Student: The target is the SNF2 N-terminal domain-containing protein from Viridiplantae, and its sequence is: MGLGKTLQTISLVGYLHEFRGIKGPHMVVAPKSTLKNWMNDIQHFCPILRAVKFLGNPEERKYIREELLVVGKFDVCVTSFEMAIK
The binder is an antibody Fv, a VH paired with a VL, and its starting sequence is: VH: QVQLVQSGAEVKKPGSSVKVSCKASGYSSTHLYINWVRQAPGQGLEWIGQIDLEDGEINYNAKFQGRVTITVDKSTTTAYMELSSLRSEDTAVYFCAGTDTLVTNGRLEYWGQGTTVTVSS VL: DIQMTQSPSSLSASVGDRVTITCKASQDIYKYLAWYQQKPGKAPKFLIYYASSRAWGVPDRFSGSGSGTDFTLTISSLQPEDFATYFCQQDYNTPWTFGQGTKLEIK
How does this starting design sit on the target?

Tutor: Residues are numbered straight along each chain. VH covers most of the site. Asp52, Asp55 and Glu57 in its second loop form salt bridges with the target's helix residue Lys36. Tyr27 and His31 in the first loop meet the helix residues Glu59 and Glu60, and His31 also reaches Leu55. In the third loop, Leu102 pairs backbone to backbone with the strand residue Lys53 and packs against Ile64 and Leu68. VL sits around Gln43, His44 and Pro47, mainly through Tyr30, Tyr32, Asp91, Tyr92 and Asn93. All of this, poses and verdicts alike, comes from a structure prediction model; no assay has measured any of it.

Student: Round one is N105G in VH's third loop. Asn105 hydrogen-bonds to the target's Asn40. Does the replacement render the binder less effective?

Tutor: No, the model predicts a more effective binder, so N105G joins the current lead. The bond to Asn40 goes, but the backbone of Gly105 now bonds to Gln43, and neighbouring Thr104 pairs with the backbone of Ala51. Perhaps the missing side chain lets the loop settle closer.

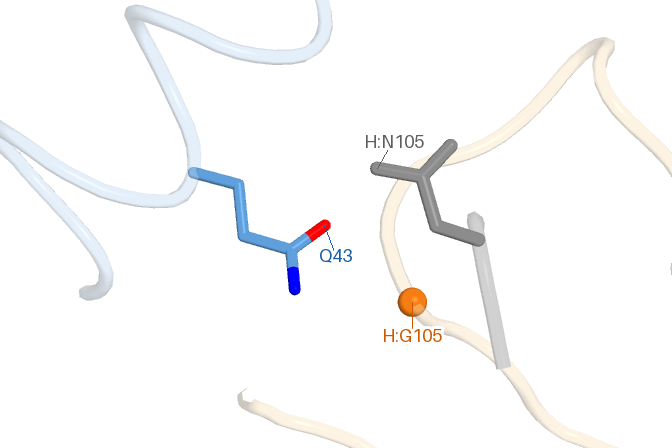
N105G in VH beside the target's Gln43, old side chain gray, new residue orange and target blue, with the old binder laid onto the new pose. These views use one predicted model apiece and draw its polar contacts as dashes; only those that persist from model to model count as bonds in the text.

Student: Next come two replacements together: L102G in VH and Y32N in VL. Leu102 pairs with Lys53 and packs on Ile64 and Leu68, while Tyr32 packs on Gln43 and Pro47. Is the pair likely to strengthen binding?

Tutor: No, it probably weakens it, and by a large margin in the prediction. The lead stays as it is. The model can't place either new residue with confidence, so there are no new contacts to read. Both replacements strip away bulk, which may be the trouble, but this round can't say which matters more.

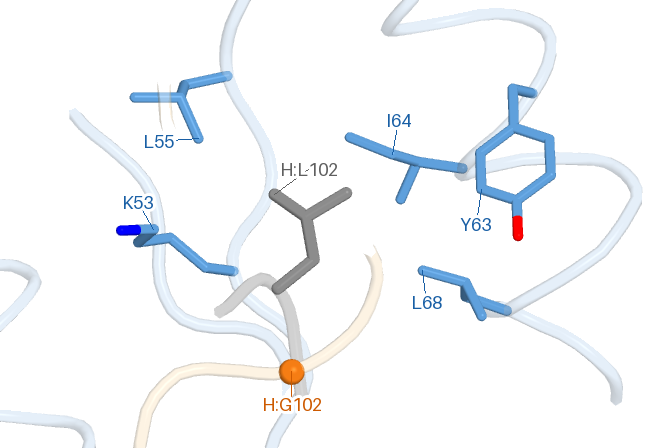
L102G in VH near the target's Lys53, Leu55, Tyr63, Ile64 and Leu68, with the variant laid onto the earlier design's pose.

Student: Round three changes two neighbours in VH's first loop, Y27I and S28I. Tyr27 packs on Glu59, and Ser28 only grazes Glu60. Does this variant bind more tightly than the current lead?

Tutor: Yes, more tightly, by the model's estimate, and both replacements are carried forward. Ile27 packs on Glu59 and Glu60, and Ile28 reaches Tyr63. The likely gain is extra greasy contact along this helix, though the round doesn't separate the two.

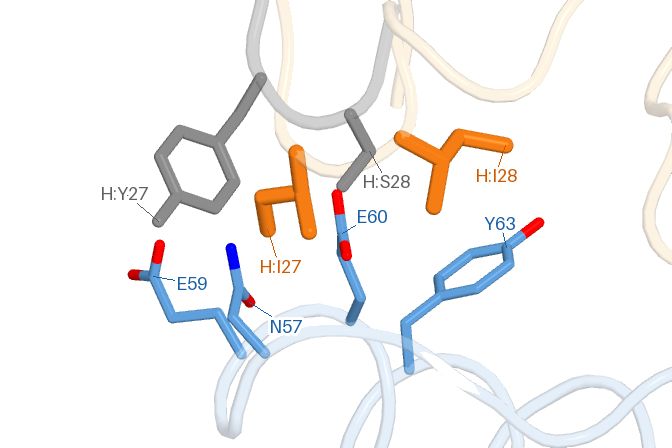
Y27I and S28I in VH near the target's Asn57, Glu59, Glu60 and Tyr63.

Student: Now I27E in VH is paired with D91S in VL. Ile27 lies on Glu59 and Glu60; Asp91 makes only slight contact with Gln43. How does this alter the way the binder recognises the target?

Tutor: Recognition is predicted to worsen, so the lead stands. Glu27 merely brushes Glu59 and Tyr63, whereas the backbone of Ser91 gains a bond to Gln43. A negative side chain beside two target glutamates probably suffers repulsion, but the share owed to D91S is unknown.

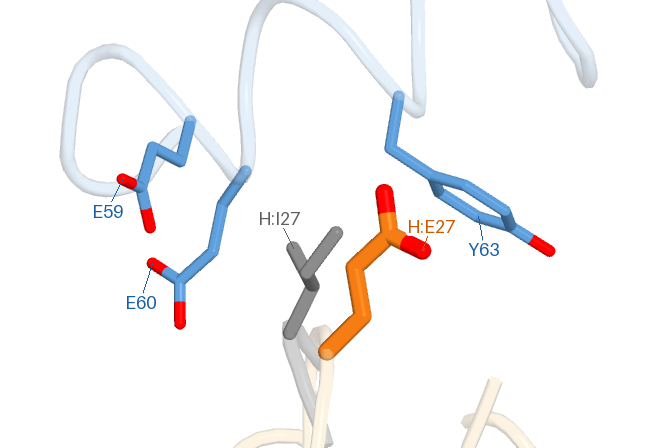
I27E in VH near the target's Glu59, Glu60 and Tyr63.

Student: What about I27Y alone? It puts the original tyrosine back at VH 27, in place of the isoleucine on Glu59 and Glu60, and keeps Ile28. Tighter, looser, or the same?

Tutor: Looser, according to the prediction, and the lead keeps Ile27. Tyr27 packs on Glu59 and Tyr63 instead. As a single replacement, this shows that isoleucine itself helps at 27. The larger, more polar tyrosine may simply fit less well here.

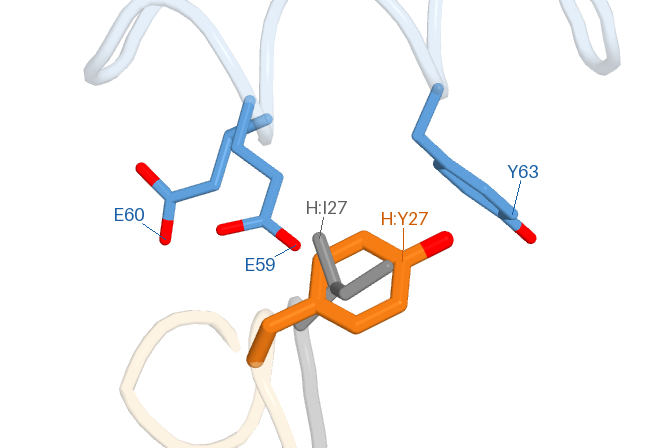
I27Y in VH near the target's Glu59, Glu60 and Tyr63.

Student: Round six joins I27K in VH with Y30D in VL. Ile27 still covers the two glutamates, and Tyr30 packs on Pro47. A lysine near acids sounds sensible. Does the pair render the binder less effective?

Tutor: Yes, less effective in the model's view, so neither is kept. Lys27 packs on Glu59 but shows no salt bridge, and Asp30 has only faint contact with Pro47 and Ile48. Opposite charge at 27 doesn't visibly repay the lost greasy contact, though losing the tyrosine in VL could equally be to blame.

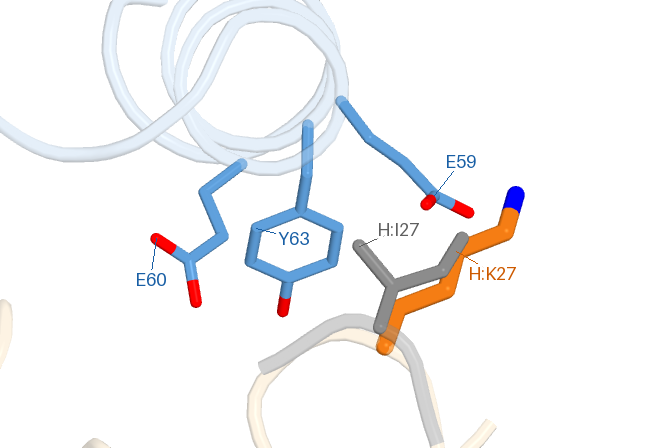
I27K in VH near the target's Glu59, Glu60 and Tyr63.

Student: Then T30N and T104R, both in VH. Thr30 hardly meets Glu60; Thr104 packs on Gln43 and Ala51 and pairs with Ala51 through its backbone. Is this likely to strengthen binding?

Tutor: No, it probably weakens it, and the lead is unchanged. Arg104 packs on Gln43 and Arg50, but the backbone pairing with Ala51 disappears. Asn30 touches Glu60 as lightly as threonine did. One plausible cause is the positive arginine lying against the target's own Arg50.

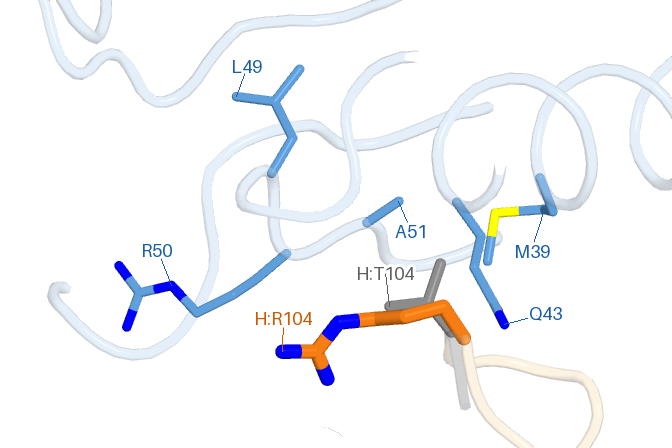
T104R in VH near the target's Met39, Gln43, Leu49, Arg50 and Ala51.

Student: Round eight combines I27R and V103W in VH. Ile27 has its usual place on the glutamates, and Val103 packs on Leu68. Does the variant bind more tightly than the current lead does?

Tutor: No, much less tightly, as predicted, and both are dropped. Yet the contacts look generous: Arg27 packs on Glu59 and Tyr63, and Trp103 spreads over Val52, Leu68, Lys73 and Phe74. More contact clearly isn't always better. The tryptophan's bulk may strain the loop, but the pair can't be untangled.

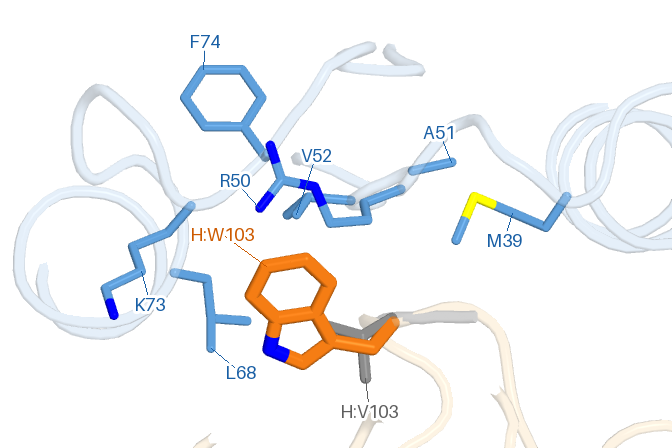
V103W in VH near the target's Met39, Arg50, Ala51, Val52, Leu68, Lys73 and Phe74.

Student: Next is I27V alone in VH, again at the spot over Glu59 and Glu60. How does it alter recognition?

Tutor: Recognition is predicted to be essentially unchanged, and the lead keeps isoleucine. Val27 packs on the same two glutamates. Valine is also greasy and compact, only slightly smaller, which probably explains the tie.

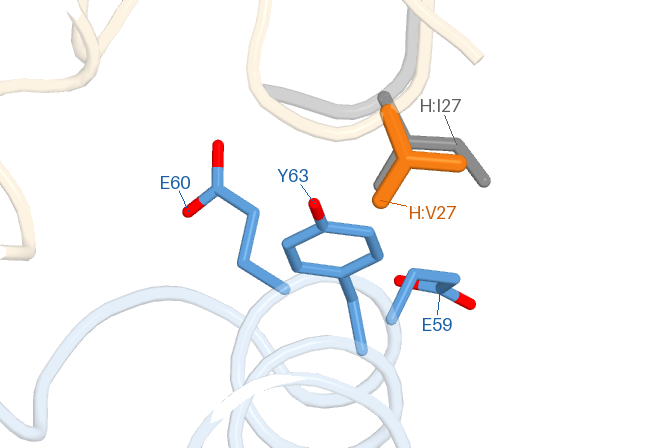
I27V in VH near the target's Glu59, Glu60 and Tyr63.

Student: Round ten is L102V in VH with Y92E in VL. Leu102 pairs with Lys53 and packs on Tyr63, Ile64 and Leu68. Tyr92 packs on Gln43 and Pro47 and bonds to Gln43 through its backbone. What's the verdict: tighter, looser, or the same?

Tutor: Looser, on the model's reckoning, so the lead holds. Val102 keeps the backbone pairing and its packing on Ile64 and Leu68 but loses Tyr63. Glu92 keeps only its backbone bond. Both side chains give up packing, and nothing here divides the blame.

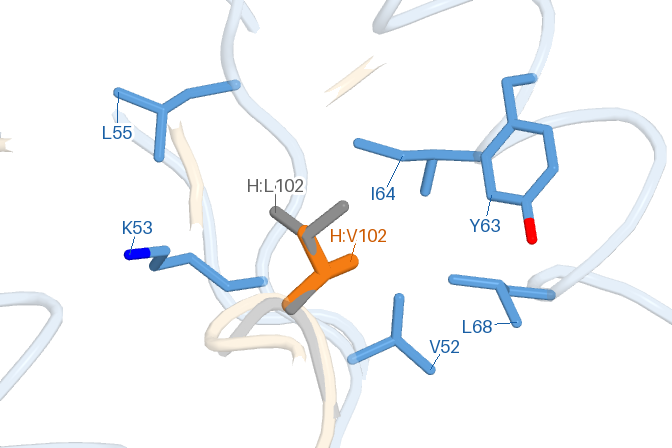
L102V in VH near the target's Val52, Lys53, Leu55, Tyr63, Ile64 and Leu68.

Student: T101G in VH comes with S53Y in VL. Thr101 barely meets Lys53, and Ser53 has no steady contact. Does this render the binder less effective?

Tutor: No; it is predicted to be about equally effective, and the lead stays put. Tyr53 gains a hydrogen bond to Arg50, and VH Glu54 gains a salt bridge with Lys53, while Gly101 touches as little as before. The contacts don't explain why these additions bring no benefit.

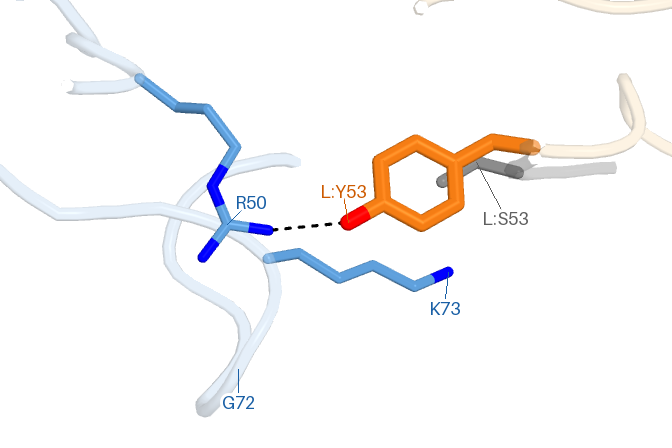
S53Y in VL near the target's Arg50, Gly72 and Lys73.

Student: Now Y92R alone in VL, where the tyrosine packs on Gln43 and Pro47. Is it likely to strengthen binding?

Tutor: No, it's probably neutral, and the lead retains tyrosine. Arg92 still packs on Pro47 and keeps its backbone bond to Gln43, while its side chain bonds to the backbones of Gln43 and His44. Those polar bonds may offset the lost aromatic packing.

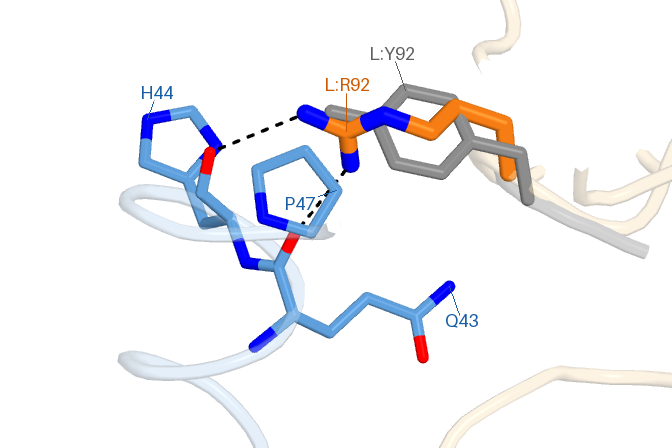
Y92R in VL near the target's Gln43, His44 and Pro47.

Student: Round thirteen is S53N in VL, at the position with no steady contact. Does it bind more tightly than the current lead?

Tutor: No, just as tightly, as far as the model can tell, so the serine remains. Asn53 finds no steady partner either, which fits the flat result.

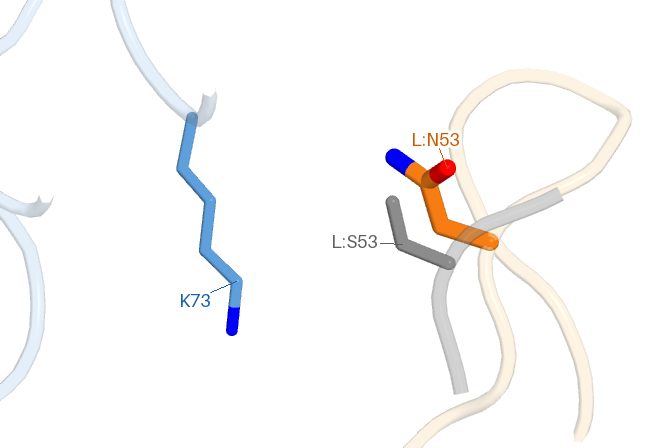
S53N in VL near the target's Lys73.

Student: L102I in VH goes with Y30R in VL. Leu102 fills the space by Tyr63, Ile64 and Leu68; Tyr30 sits on Pro47. How does recognition change?

Tutor: It is predicted to worsen badly, and neither replacement is adopted. Ile102 keeps the pairing with Lys53 but loses Tyr63, and Arg30 has no steady contact at all. Losing an aromatic ring against Pro47 is a likely cost, though the size of the drop can't be assigned to one change.

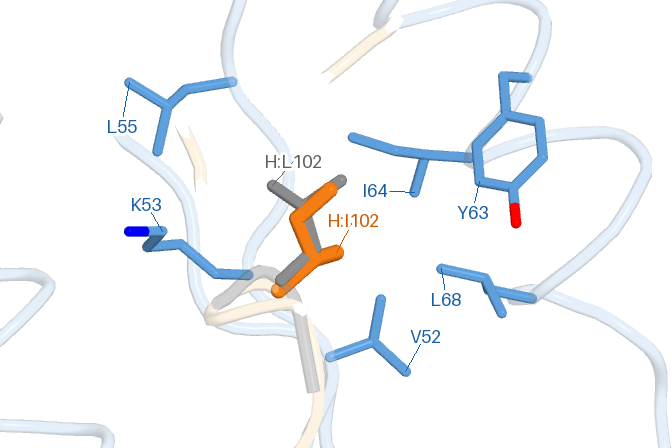
L102I in VH near the target's Val52, Lys53, Leu55, Tyr63, Ile64 and Leu68.

Student: H31F alone in VH is next. His31 packs on Leu55 and Glu60 and hydrogen-bonds to Glu60. Tighter, looser, or the same?

Tutor: Far looser, by prediction, and the lead keeps histidine. The model offers no trustworthy placement for Phe31. Phenylalanine can't replace the histidine's bond to Glu60, but whether that accounts for so large a fall is unclear.

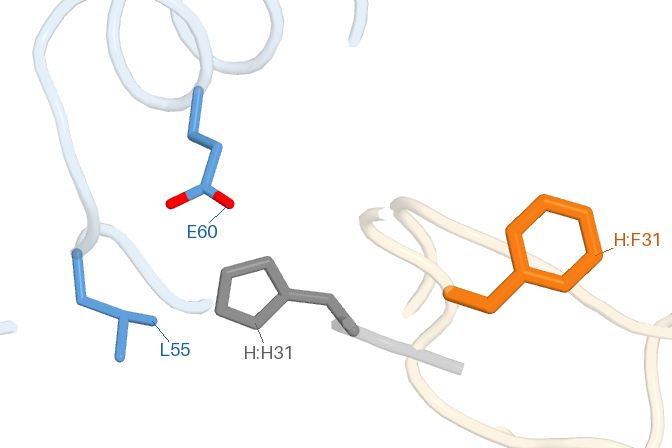
H31F in VH near the target's Leu55 and Glu60, with the variant laid onto the earlier design's pose.

Student: Round sixteen pairs L102I in VH with Y92A in VL. The leucine again packs on Tyr63, Ile64 and Leu68, and the tyrosine on Gln43 and Pro47. Is the result less effective?

Tutor: Yes, less effective, the model predicts, so the lead is untouched. Ile102 again misses Tyr63, and Ala92 keeps just its backbone bond to Gln43. New contacts elsewhere, including a salt bridge from VH Glu54 to Lys53, don't rescue it. Lost side-chain packing is the probable reason, with the two shares unresolved.

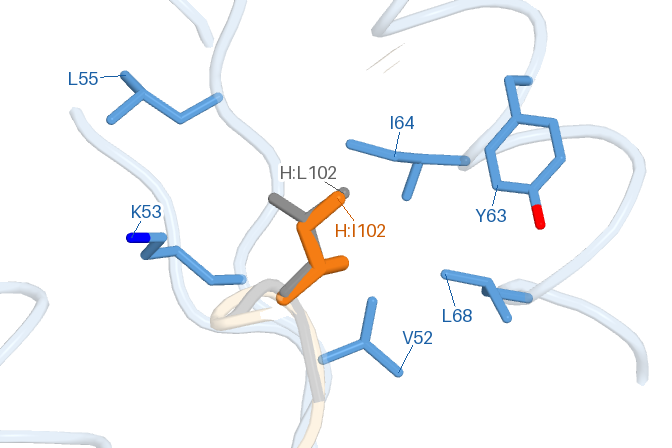
L102I in VH near the target's Val52, Lys53, Leu55, Tyr63, Ile64 and Leu68.

Student: H31F returns, now with G106K, also in VH. His31 has its packing and its bond to Glu60; Gly106 has no steady contact. Is the pair likely to strengthen binding?

Tutor: Yes, likely, says the prediction, and both enter the current lead. Phe31 packs on Leu55 and Glu60, Lys106 comes only faintly near Asn40 and Gln43, and VH Glu54 gains a salt bridge with Lys53. The contacts don't explain why H31F fails alone yet succeeds here, so the credit belongs to the pair, with some caution.

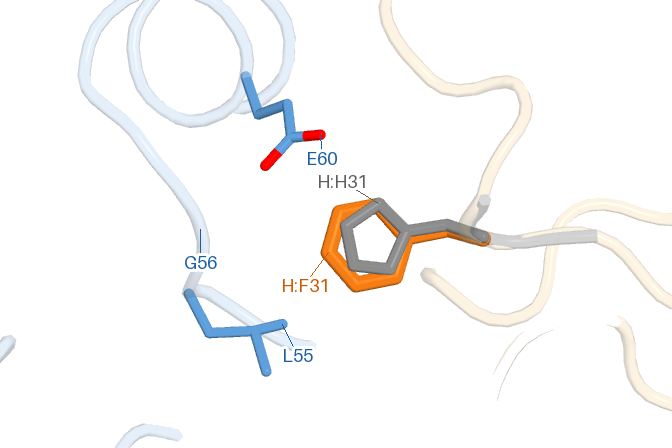
H31F in VH near the target's Leu55, Gly56 and Glu60.

Student: Last is L102V alone in VH. Leu102 pairs with Lys53 and packs on Ile64 and Leu68. Does this variant bind more tightly than the current lead does?

Tutor: No, less tightly, in the model's judgement, and leucine stays. Val102 shows the same listed contacts, so they don't reveal the difference. Valine's smaller side chain probably fills the greasy pocket less fully.

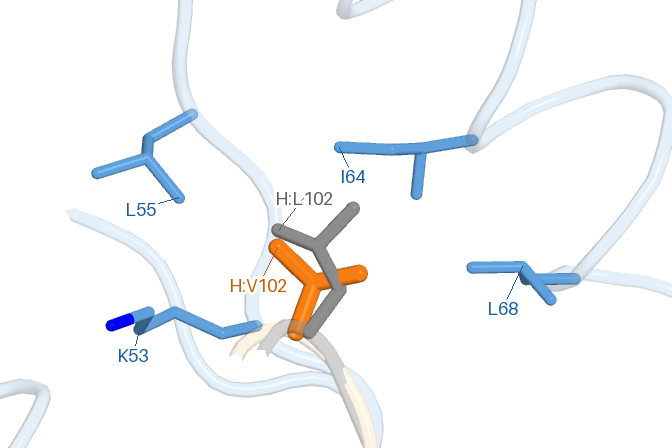
L102V in VH near the target's Lys53, Leu55, Ile64 and Leu68.

Student: So which design finishes best?

Tutor: The one from round seventeen, carrying Y27I, S28I, H31F, N105G and G106K, all in VH. It is predicted to bind far better than the start, though the model is only moderately confident of its interface. Its sequence, VH then VL, is: VH: QVQLVQSGAEVKKPGSSVKVSCKASGIISTFLYINWVRQAPGQGLEWIGQIDLEDGEINYNAKFQGRVTITVDKSTTTAYMELSSLRSEDTAVYFCAGTDTLVTGKRLEYWGQGTTVTVSS VL: DIQMTQSPSSLSASVGDRVTITCKASQDIYKYLAWYQQKPGKAPKFLIYYASSRAWGVPDRFSGSGSGTDFTLTISSLQPEDFATYFCQQDYNTPWTFGQGTKLEIK

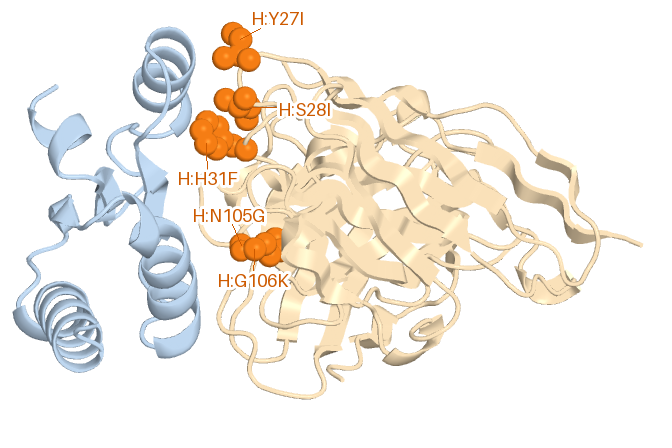
The whole final complex, target pale blue and binder pale orange, with the side chains that differ from the start as orange spheres.

Student: What does this target want from a binder, then?

Tutor: The predictions favor a compact, greasy residue at VH 27, over Glu59 and Glu60: isoleucine and valine tie, and tyrosine is worse. Glutamate, lysine and arginine all sit in losing variants, but always beside another change. Ile28 suits Tyr63, though it is tested only together with Ile27.

At VH 102, keep leucine against Ile64 and Leu68. Valine alone weakens the prediction, and isoleucine and glycine appear only in losing pairs. Glycine is favored at 105, and threonine at 104 keeps the backbone pairing with Ala51. Avoid assuming that bulk helps at 103, since tryptophan features in a very poor pair. Use Phe31 only with Lys106.

The acids at VH 52, 55 and 57 answer the positive Lys36, and Glu54 can do the same for Lys53; none of these is varied, so their value is inferred from contacts alone. In VL, aromatic residues at 30 and 32 look worth keeping beside Pro47, although each is changed only in pairs. Position 92 accepts tyrosine or arginine, while glutamate and alanine there remain doubtful. Position 53 is tolerant, and so is a good place to leave alone.